Sequence variants of a minibinder against a FeoA-like protein

The target is the ferrous iron transporter FeoA-like domain-containing protein from Euryarchaeota.

Target sequence: MLPSTFEDYLEAILTITENGRQQATSQEMAAALDTGRAAVEATIASLVEEGYLERAPGDAVRLTGKGKTVASKVARKHRVLQCFLTEVLGIEEDAASREACTLEHGISDETIDRLSSYMDGAQPPPGRLGRCRGRDACTLLDCKEGDTVRVAMLRGPRRNRRLLDLGIFPGEVVQIRRKLPNQSVVVRVKGCDIAISPEIAASVIVESCP

Starting binder sequence: GYHHRLHLFIGDDDVELAEVDEVTLIDGDYRYRAVRTDVPNRYILIFYDKNGNELFRVVLEADPPQ

Predicted complex (target, then binder):
């Protein structure tokens, strides 16, 4: 396993070279990584020796195939983590990016794959989901007028931000006030009625309240 | 914040009702028309089919502000 510092370098070079550029200079890397040129040059030398980088003219380097493989994996982990932190947990974008930068070095490929699948709505998490009418998982769409339910999770990454802004997030108690003929629902959340169309209601996983 | 906010969250539309006296949203074959009543935190939501026939109406209300 590479040191996290080495992974940061490889990811930085990938970013610098993504716009049709073929190489990155040590000066560009020092600026991107907010570190000194001597430290950058020492790290580059190690990465070249290990086969992740190759030297190019003009005090520049580029990723080898081995280097691209590592850089791409780390970059993907960052994107998946940042998306989860912002879209599912509602964390502010800059704070989410900083935390993703830290987490990406320690998280396994398998965990990232499962996290990515969860955000695509491929499966509800097992366990804490309550049964509703004899099913393993229920959505807000499955509820009946008069039900009081607790939000267990939200499915689908982009719609979750809007629901969170309205106060519909995991742990929140929701009362079903009315169901409309097309299966839209009127819910009471935090003392306010909200009308929600069926596709959006289906993205909200719920469990029974005690 | 999100406290005390009547909303329509229909299709791709998100409308905070306190900012309007009346709004009509369309999602597929259905129309949703919300109209402010003379009670400030109370709206009537009227639901129509594609031919303009009223199918249903319901009161939307919020608790008074704290």
């Amino acid at each position: 396993m590479l040191p996290s510092t080495f992974e940061d370098y490889l990811e930085a070079i990938l970013t610098i070279t993504e716009n049709g550029r073929q190489q990155a200079t040590s000066q560009e890397m020092a600026a991107a990584l907010d570190t000194g040129r001597a430290a950058v040059e020492a790290t580059i030398a190690s990465l070249v020796e290990e086969g992740y980088l190759e030297r190019a003219p003009g005090d520049a380097v580029r990723l080898t195939g081995k280097g691209k493989t590592v850089a791409s994996k780390v970059a993907r982990k960052h994107r998946v983590l940042q998306c989860f932190l912002t879209e599912v947990l509602g964390i502010e974008e800059d704070a989410a990016s900083r935390e993703a930068c830290t987490l990406e070095h320690g998280i396994s490929d398998e965990t990232i794959d499962r996290l990515s699948s969860y955000m695509d709505g491929a499966q509800p998490p097992p366990g804490r989901l309550g049964r509703c009418r004899g099913r393993d998982a229920c959505t807000l769409l499955d509820c009946k007028e008069g039900d009081t339910v607790r939000v267990a999770m939200l499915r689908g990454p982009r719609r979750n931000r809007r629901l969170l802004d309205l106060g519909i997030f995991p742990g929140e108690v929701v009362q079903i006030r009315r169901k409309l003929p097309n299966q839209s629902v009127v819910v009471r959340v935090k003392g306010c009625d909200i009308a929600i169309s069926p596709e959006i209601a289906a993205s909200v996983i719920v469990e029974s309240c005690p | 914040g999100y406290h005390h906010r009547l909303h329509l969250f229909i299709g791709d539309d998100d409308v905070e009702l306190a900012e309007v006296d009346e709004v009509t949203l369309i999602d597929g074959d259905y129309r949703y028309r919300a109209v402010r009543t003379d009670v400030p935190n109370r709206y009537i939501l009227i639901f129509y089919d594609k031919n303009g026939n009223e199918l249903f109406r319901v009161v939307l209300e919020a608790d008074p502000p704290q």

All structures and effects on binding described here come from computed models of the complex, not from measurements.

The first mutant, H7F, leaves predicted affinity about the same. Binder H7, in strand 1, rests against target L166 and forms a backbone hydrogen bond with target A195. Phenylalanine keeps both and reaches target R162, but binder R5 also approaches that arginine, and repulsion may offset the added packing. The starting design remains the incumbent, the best design so far and the parent of the next mutant.

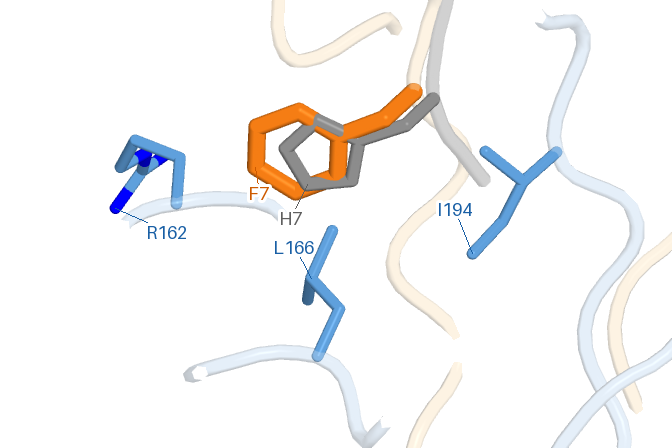
H7F beside target R162, L166 and I194, with the old side chain gray, the new one orange and target residues blue. In every panel, a dashed line is a polar contact in that particular model; the text goes by what most predictions agree on, which may be fewer bonds.

Y32H gives a far poorer predicted binder and is discarded. The tyrosine, in binder strand 4, hydrogen bonds to target N182 and S184, whereas the mutant cannot be placed reliably on the target. Histidine is also polar and aromatic, but it is shorter and probably cannot reach the partners of the tyrosine.

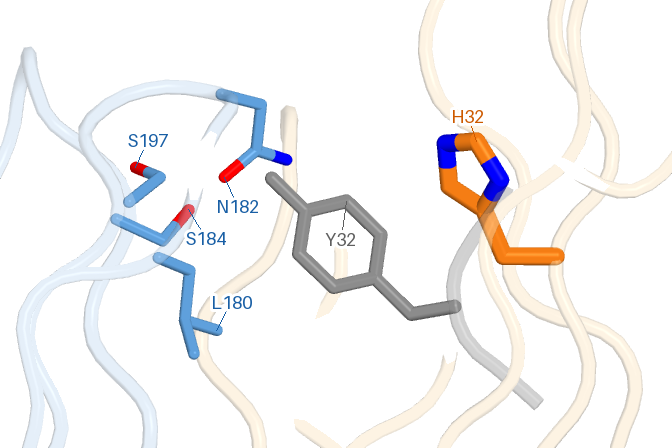
Y32H with target L180, N182, S184 and S197.

With L6P, the modelled interface improves, and this mutant becomes the incumbent. The leucine, in the loop before binder strand 1, lies against target D193, which proline only grazes. However, neighbouring binder H7 gains a backbone hydrogen bond with D193. Proline restricts backbone rotation and may hold the loop in a shape that extends the pairing between binder and target strands.

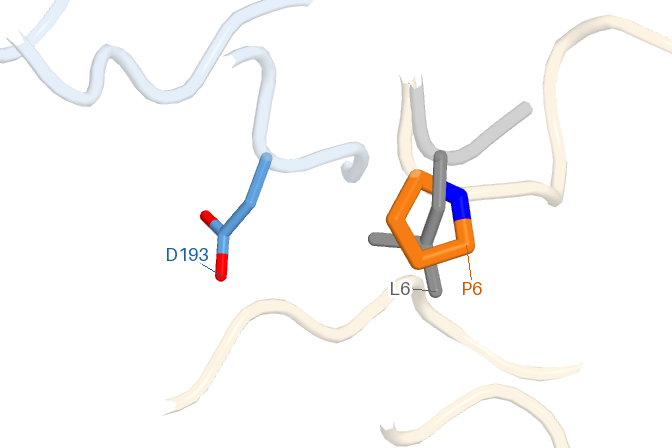
L6P next to target D193.

D14M makes no appreciable difference to predicted affinity, and the incumbent stands. In binder strand 2, the aspartate forms a salt bridge with target R162. Methionine gives up the charge pair but still touches R162 and extends to target L166, while binder D12 gains a backbone hydrogen bond to R162 and binder H7 loses contact with target I194. These gains and losses appear to cancel.

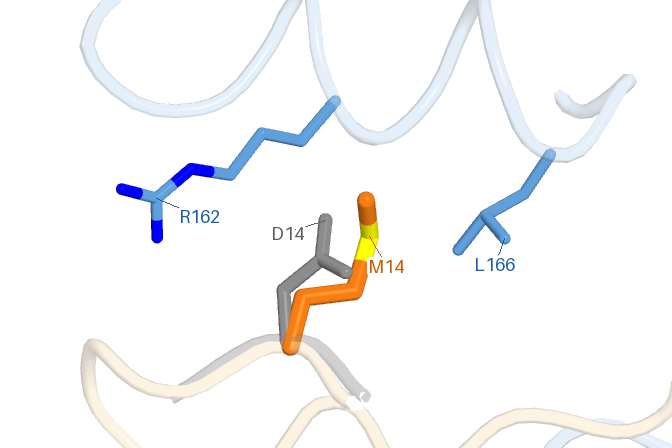
D14M with target R162 and L166.

F47L is expected to enhance affinity and is carried forward alongside L6P. The phenylalanine in binder strand 5 contacts target L180, P181 and N182, and leucine retains L180 and N182. Elsewhere, binder P6 meets target C192, while binder H7 and Y32 lose their packing against target I194 and L180, respectively. The contacts do not readily explain the gain, although a smaller side chain may let the binder settle differently.

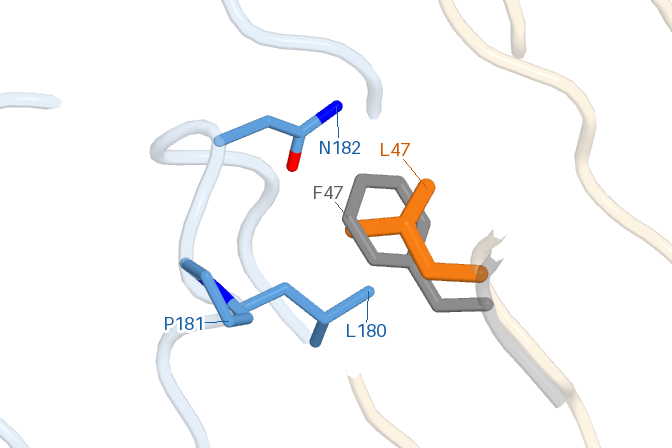
F47L facing target L180, P181 and N182.

Predicted affinity falls sharply with L8P, which is not kept. Binder L8 has only marginal contact with target A195, yet the mutant has no dependable bound arrangement. The position lies in strand 1 between binder H7 and F9, whose backbones both pair with the target. Proline lacks an amide hydrogen and fits poorly within a sheet, so it probably distorts this strand, in contrast to its effect in the nearby loop.

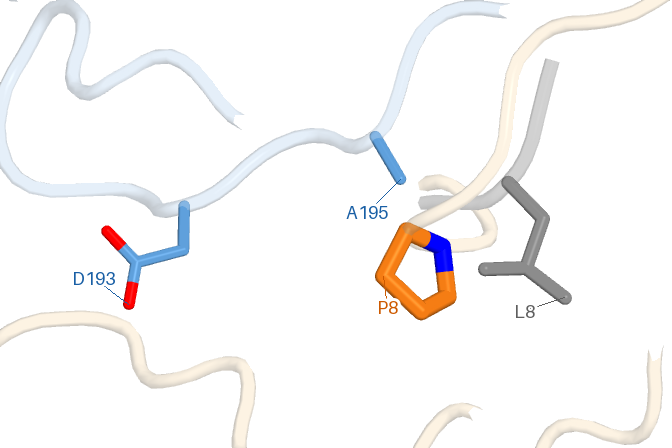
L8P near target D193 and A195.

L60F is a poorer predicted binder, so leucine stays. From binder strand 6, L60 contacts target V186 and D193. The ring keeps these and adds target I194 and A195, while binder H7 regains I194 and binder P6 loses target C192. Wider contact need not mean a better fit, and the extra bulk may shift the binder against the target strand.

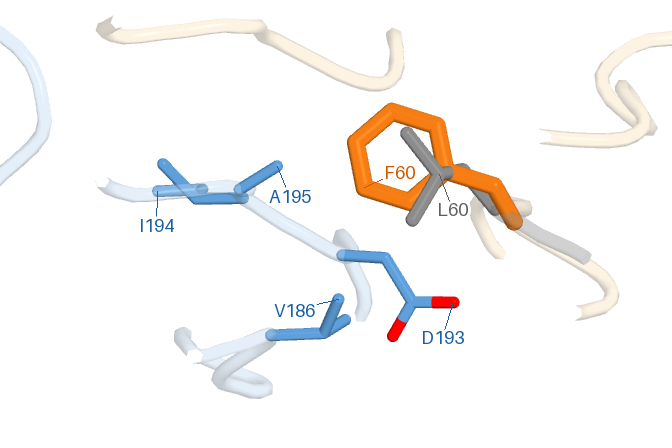
L60F with target V186, D193, I194 and A195.

H7M leaves the modelled interface about as good as before and is not adopted. Methionine preserves the contact with target L166 and the backbone hydrogen bonds with target D193 and A195. It adds target I194, while binder P6 parts from target C192. As with H7F, the result suggests that the backbone matters more here than the identity of the side chain.

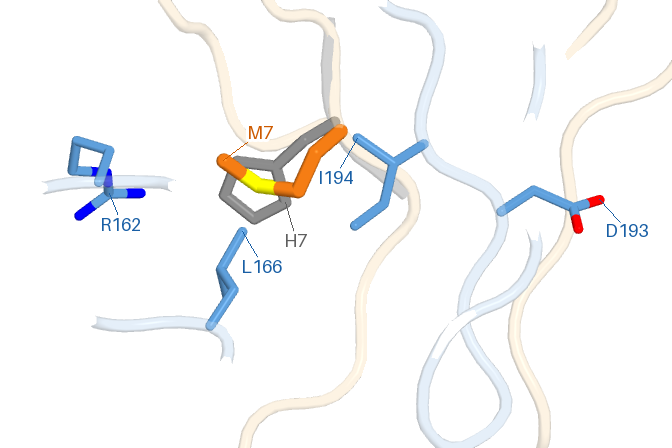
H7M among target R162, L166, D193 and I194.

With L47R, the modelled interface deteriorates greatly, and the edit is dropped. Arginine keeps the leucine's contact with target N182 but loses target L180. Binder Y30 also leaves N182, and binder I10 and G11 lose their interactions with target S197, although some new packing appears elsewhere. A long, charged side chain seems ill suited to the nonpolar surface of L180, and the disturbance spreads well beyond it.

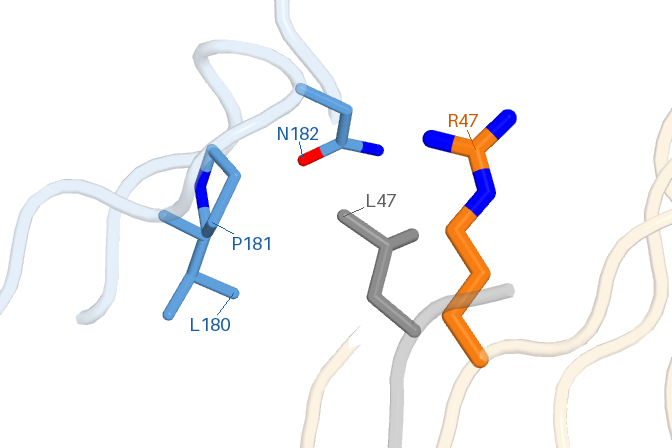
L47R beside target L180, P181 and N182.

For F9L+D14M, predicted affinity rises, and both edits join the incumbent. In binder strand 1, L9 keeps the phenylalanine's contacts with target R162, L163 and L166 and its backbone pairing with target A195 and S197, while exchanging target I194 for I196 and I200. Binder M14 trades the salt bridge to R162 for contact with L166, and the backbones of binder G11 and D13 gain hydrogen bonds to R162. D14M was neutral in an earlier background and F9L is not tested alone, so the benefit may come from the leucine or from the combination.

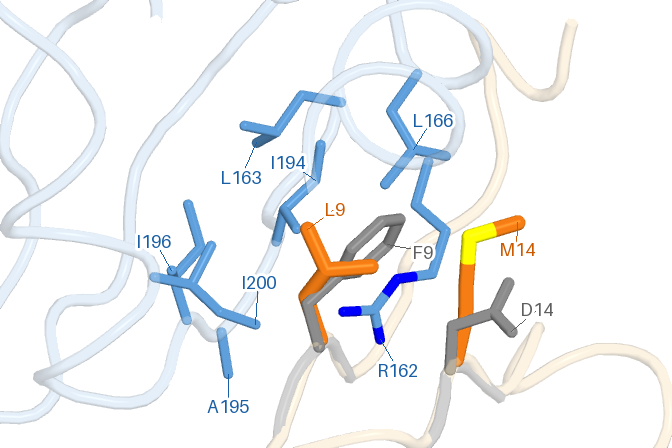
F9L+D14M with target residues including R162, L163, L166, I196 and I200.

The reversion L47F is expected to reduce affinity, and leucine is retained. Phenylalanine recovers the contact with target P181, but binder D13 loses its backbone hydrogen bond to target R162. Leucine is thus preferred in both backgrounds, suggesting that a moderately sized nonpolar side chain suits this site better than a ring that touches more of it.

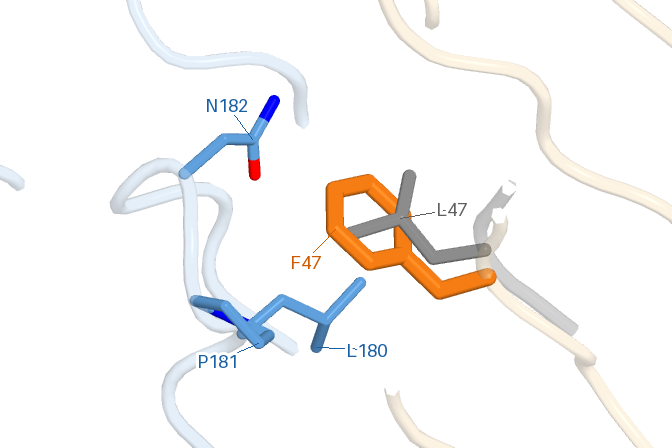
L47F against target L180, P181 and N182.

Y2F+L45Y yields a poorer predicted binder, and neither edit is kept. Y2, in the binder's N-terminal loop, leans on target L166, whereas F2 finds no consistent partner. In binder strand 5, L45 only skims target L180 and A195; tyrosine packs against both and target V186, but binder Y32 loses its hydrogen bond to target S184. Either a loosened loop or crowding by the new tyrosine could be responsible.

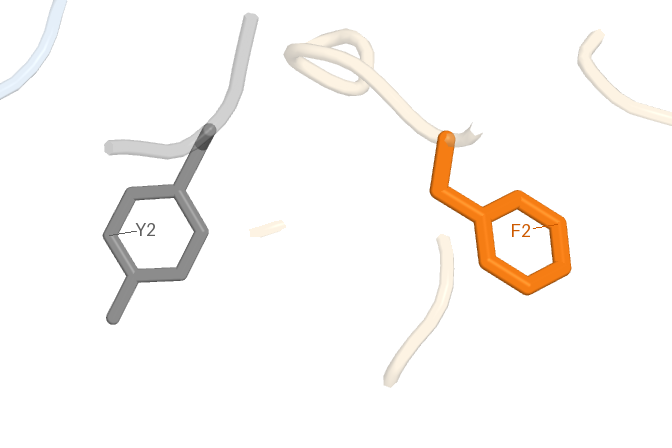
Y2F, with the old binder laid onto the new pose and no target residue near enough to be drawn.

Predicted affinity holds roughly steady with D27H, leaving the incumbent in place. The aspartate in binder strand 3 scarcely reaches target S197. Histidine contacts and hydrogen bonds to target E199, while binder H4 and I10 pick up target K190 and I196, respectively. The new polar interaction may bring little because it competes with water.

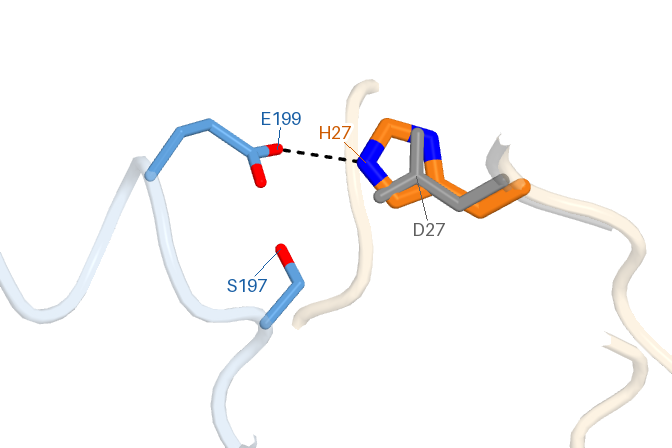
D27H near target S197 and E199.

L9V is a comparable predicted binder and is not carried forward. Valine loses the leucine's packing against target R162, L163, L166, I196 and I200 but maintains the backbone hydrogen bonds with target A195 and S197, and binder H4 gains target K190. The contacts leave it unclear why so much lost packing costs so little. Valine's preference for strands may compensate by supporting the backbone pairing.

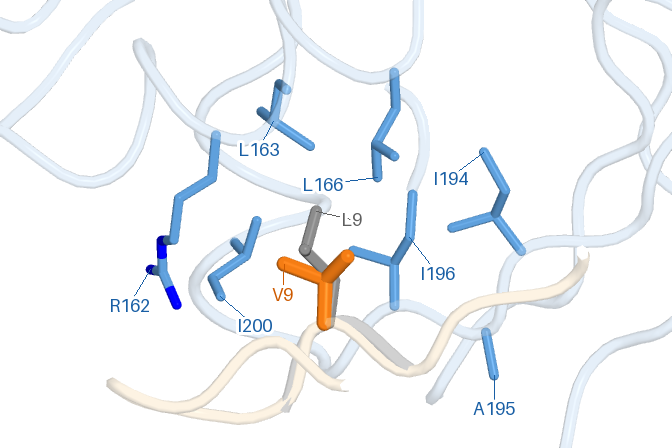
L9V with target residues including L163, L166, A195, I196 and I200.

With F56I, the modelled interface neither improves nor deteriorates appreciably, and F56 stays. The ring, in binder strand 6, covers target L180 and P181, while isoleucine reaches only P181. Binder V58 now contacts L180, which may make up the difference, and binder Y2 gains target K190.

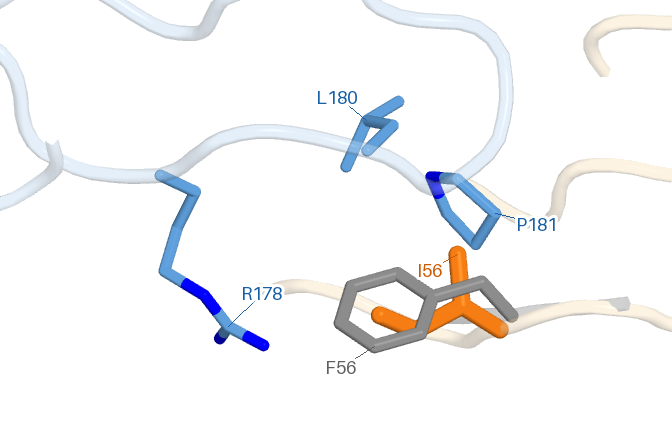
F56I beside target R178, L180 and P181.

H7I+M14V has little effect on predicted affinity, so the incumbent is unchanged. Binder I7 keeps target L166 and the backbone bonds with target D193 and A195, and adds target I194. The shorter V14 retains target R162 but no longer reaches L166, which binder H3 now touches, and binder D13 loses its hydrogen bond to R162. Both positions appear tolerant, although opposing effects cannot be excluded.

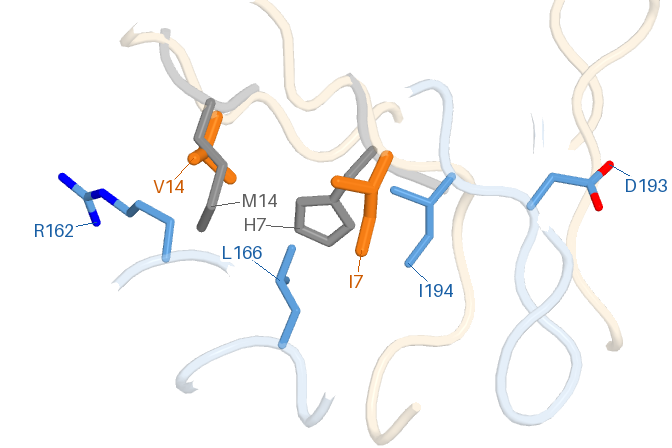
H7I+M14V with target R162, L166, D193 and I194.

I10M+G11Y is expected to reduce affinity severely and is set aside. At the end of binder strand 1, methionine contacts target S197 just as isoleucine does. In the following loop, tyrosine lies against target E199 but lacks the glycine's backbone hydrogen bonds to target R162 and S197, and binder D13 also loses its bond to R162. New contacts from binder H3 and E61 do not compensate, and E61 comes near the like charge of target D193. The loop may need a conformation that favors glycine, though the two edits are not separated.

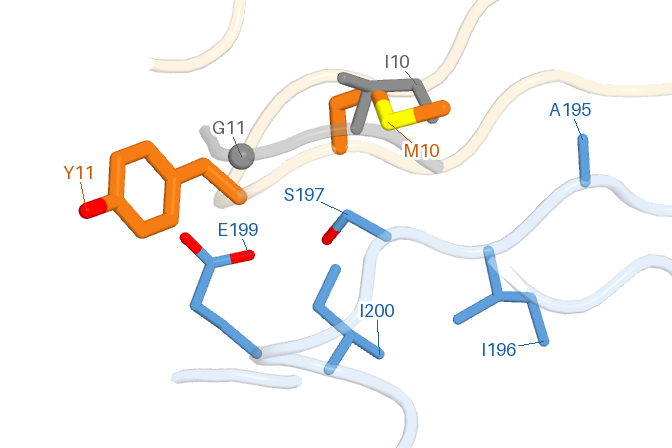
I10M+G11Y alongside target A195, I196, S197, E199 and I200.

For D27V+Y32T, predicted affinity falls steeply, and the pair is rejected. The mutant's placement is too uncertain for contacts to be assigned. In the incumbent, D27 is peripheral to target S197, whereas Y32 hydrogen bonds to target N182 and S184. Since D27H was neutral and Y32H was similarly damaging, loss of the tyrosine is the likelier cause, but D27V may contribute.

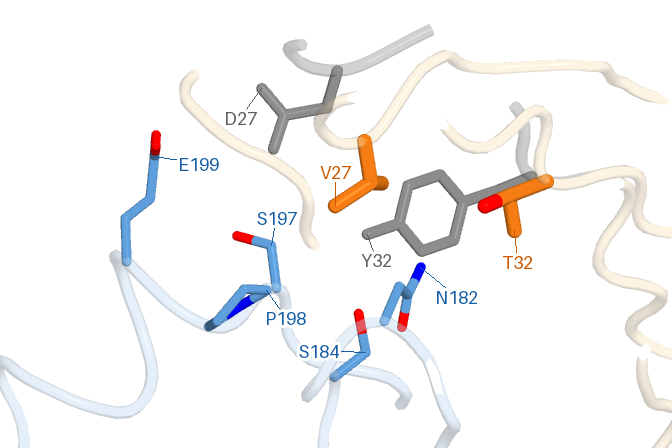
D27V+Y32T with target N182, S184, S197, P198 and E199.

The best design overall is L6P+F9L+D14M+F47L, a far better predicted binder than the start, with a confidently modelled interface.

Final binder sequence: GYHHRPHLLIGDDMVELAEVDEVTLIDGDYRYRAVRTDVPNRYILILYDKNGNELFRVVLEADPPQ

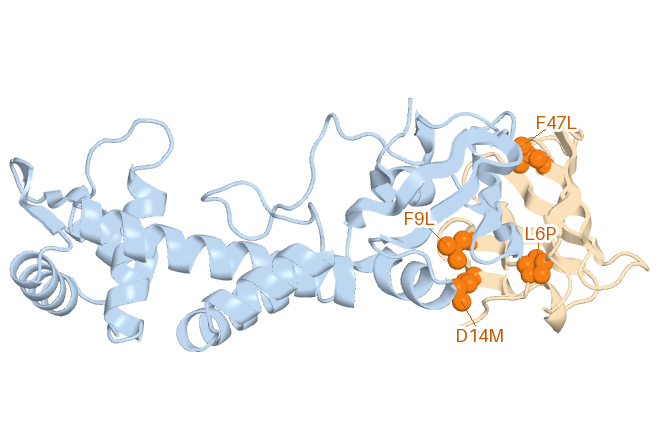
The final complex, with the target pale blue, the binder pale orange and the side chains that differ from the start as orange spheres.

Against this target, the predictions favor a binder that pairs its backbone with the target stretch from G191 to S197, here through binder positions 7, 9, 61 and 63, with D63 also forming a salt bridge to target R188. Proline is favored in the loop at binder position 6, and glycine is best retained at 11. Binder positions 7, 9 and 14 face the target helix bearing R162 and L166 and accept several side chains, with leucine or valine at 9 doing well alongside methionine at 14. Around target L180 to S184, the models prefer a hydrogen-bonding tyrosine at binder position 32 and a compact, nonpolar leucine at 47; leucine is also preferred at 60, against target V186. They disfavor proline within strand 1, shorter replacements for Y32, arginine at 47, and phenylalanine at 47 or 60, even where the ring touches more of the target.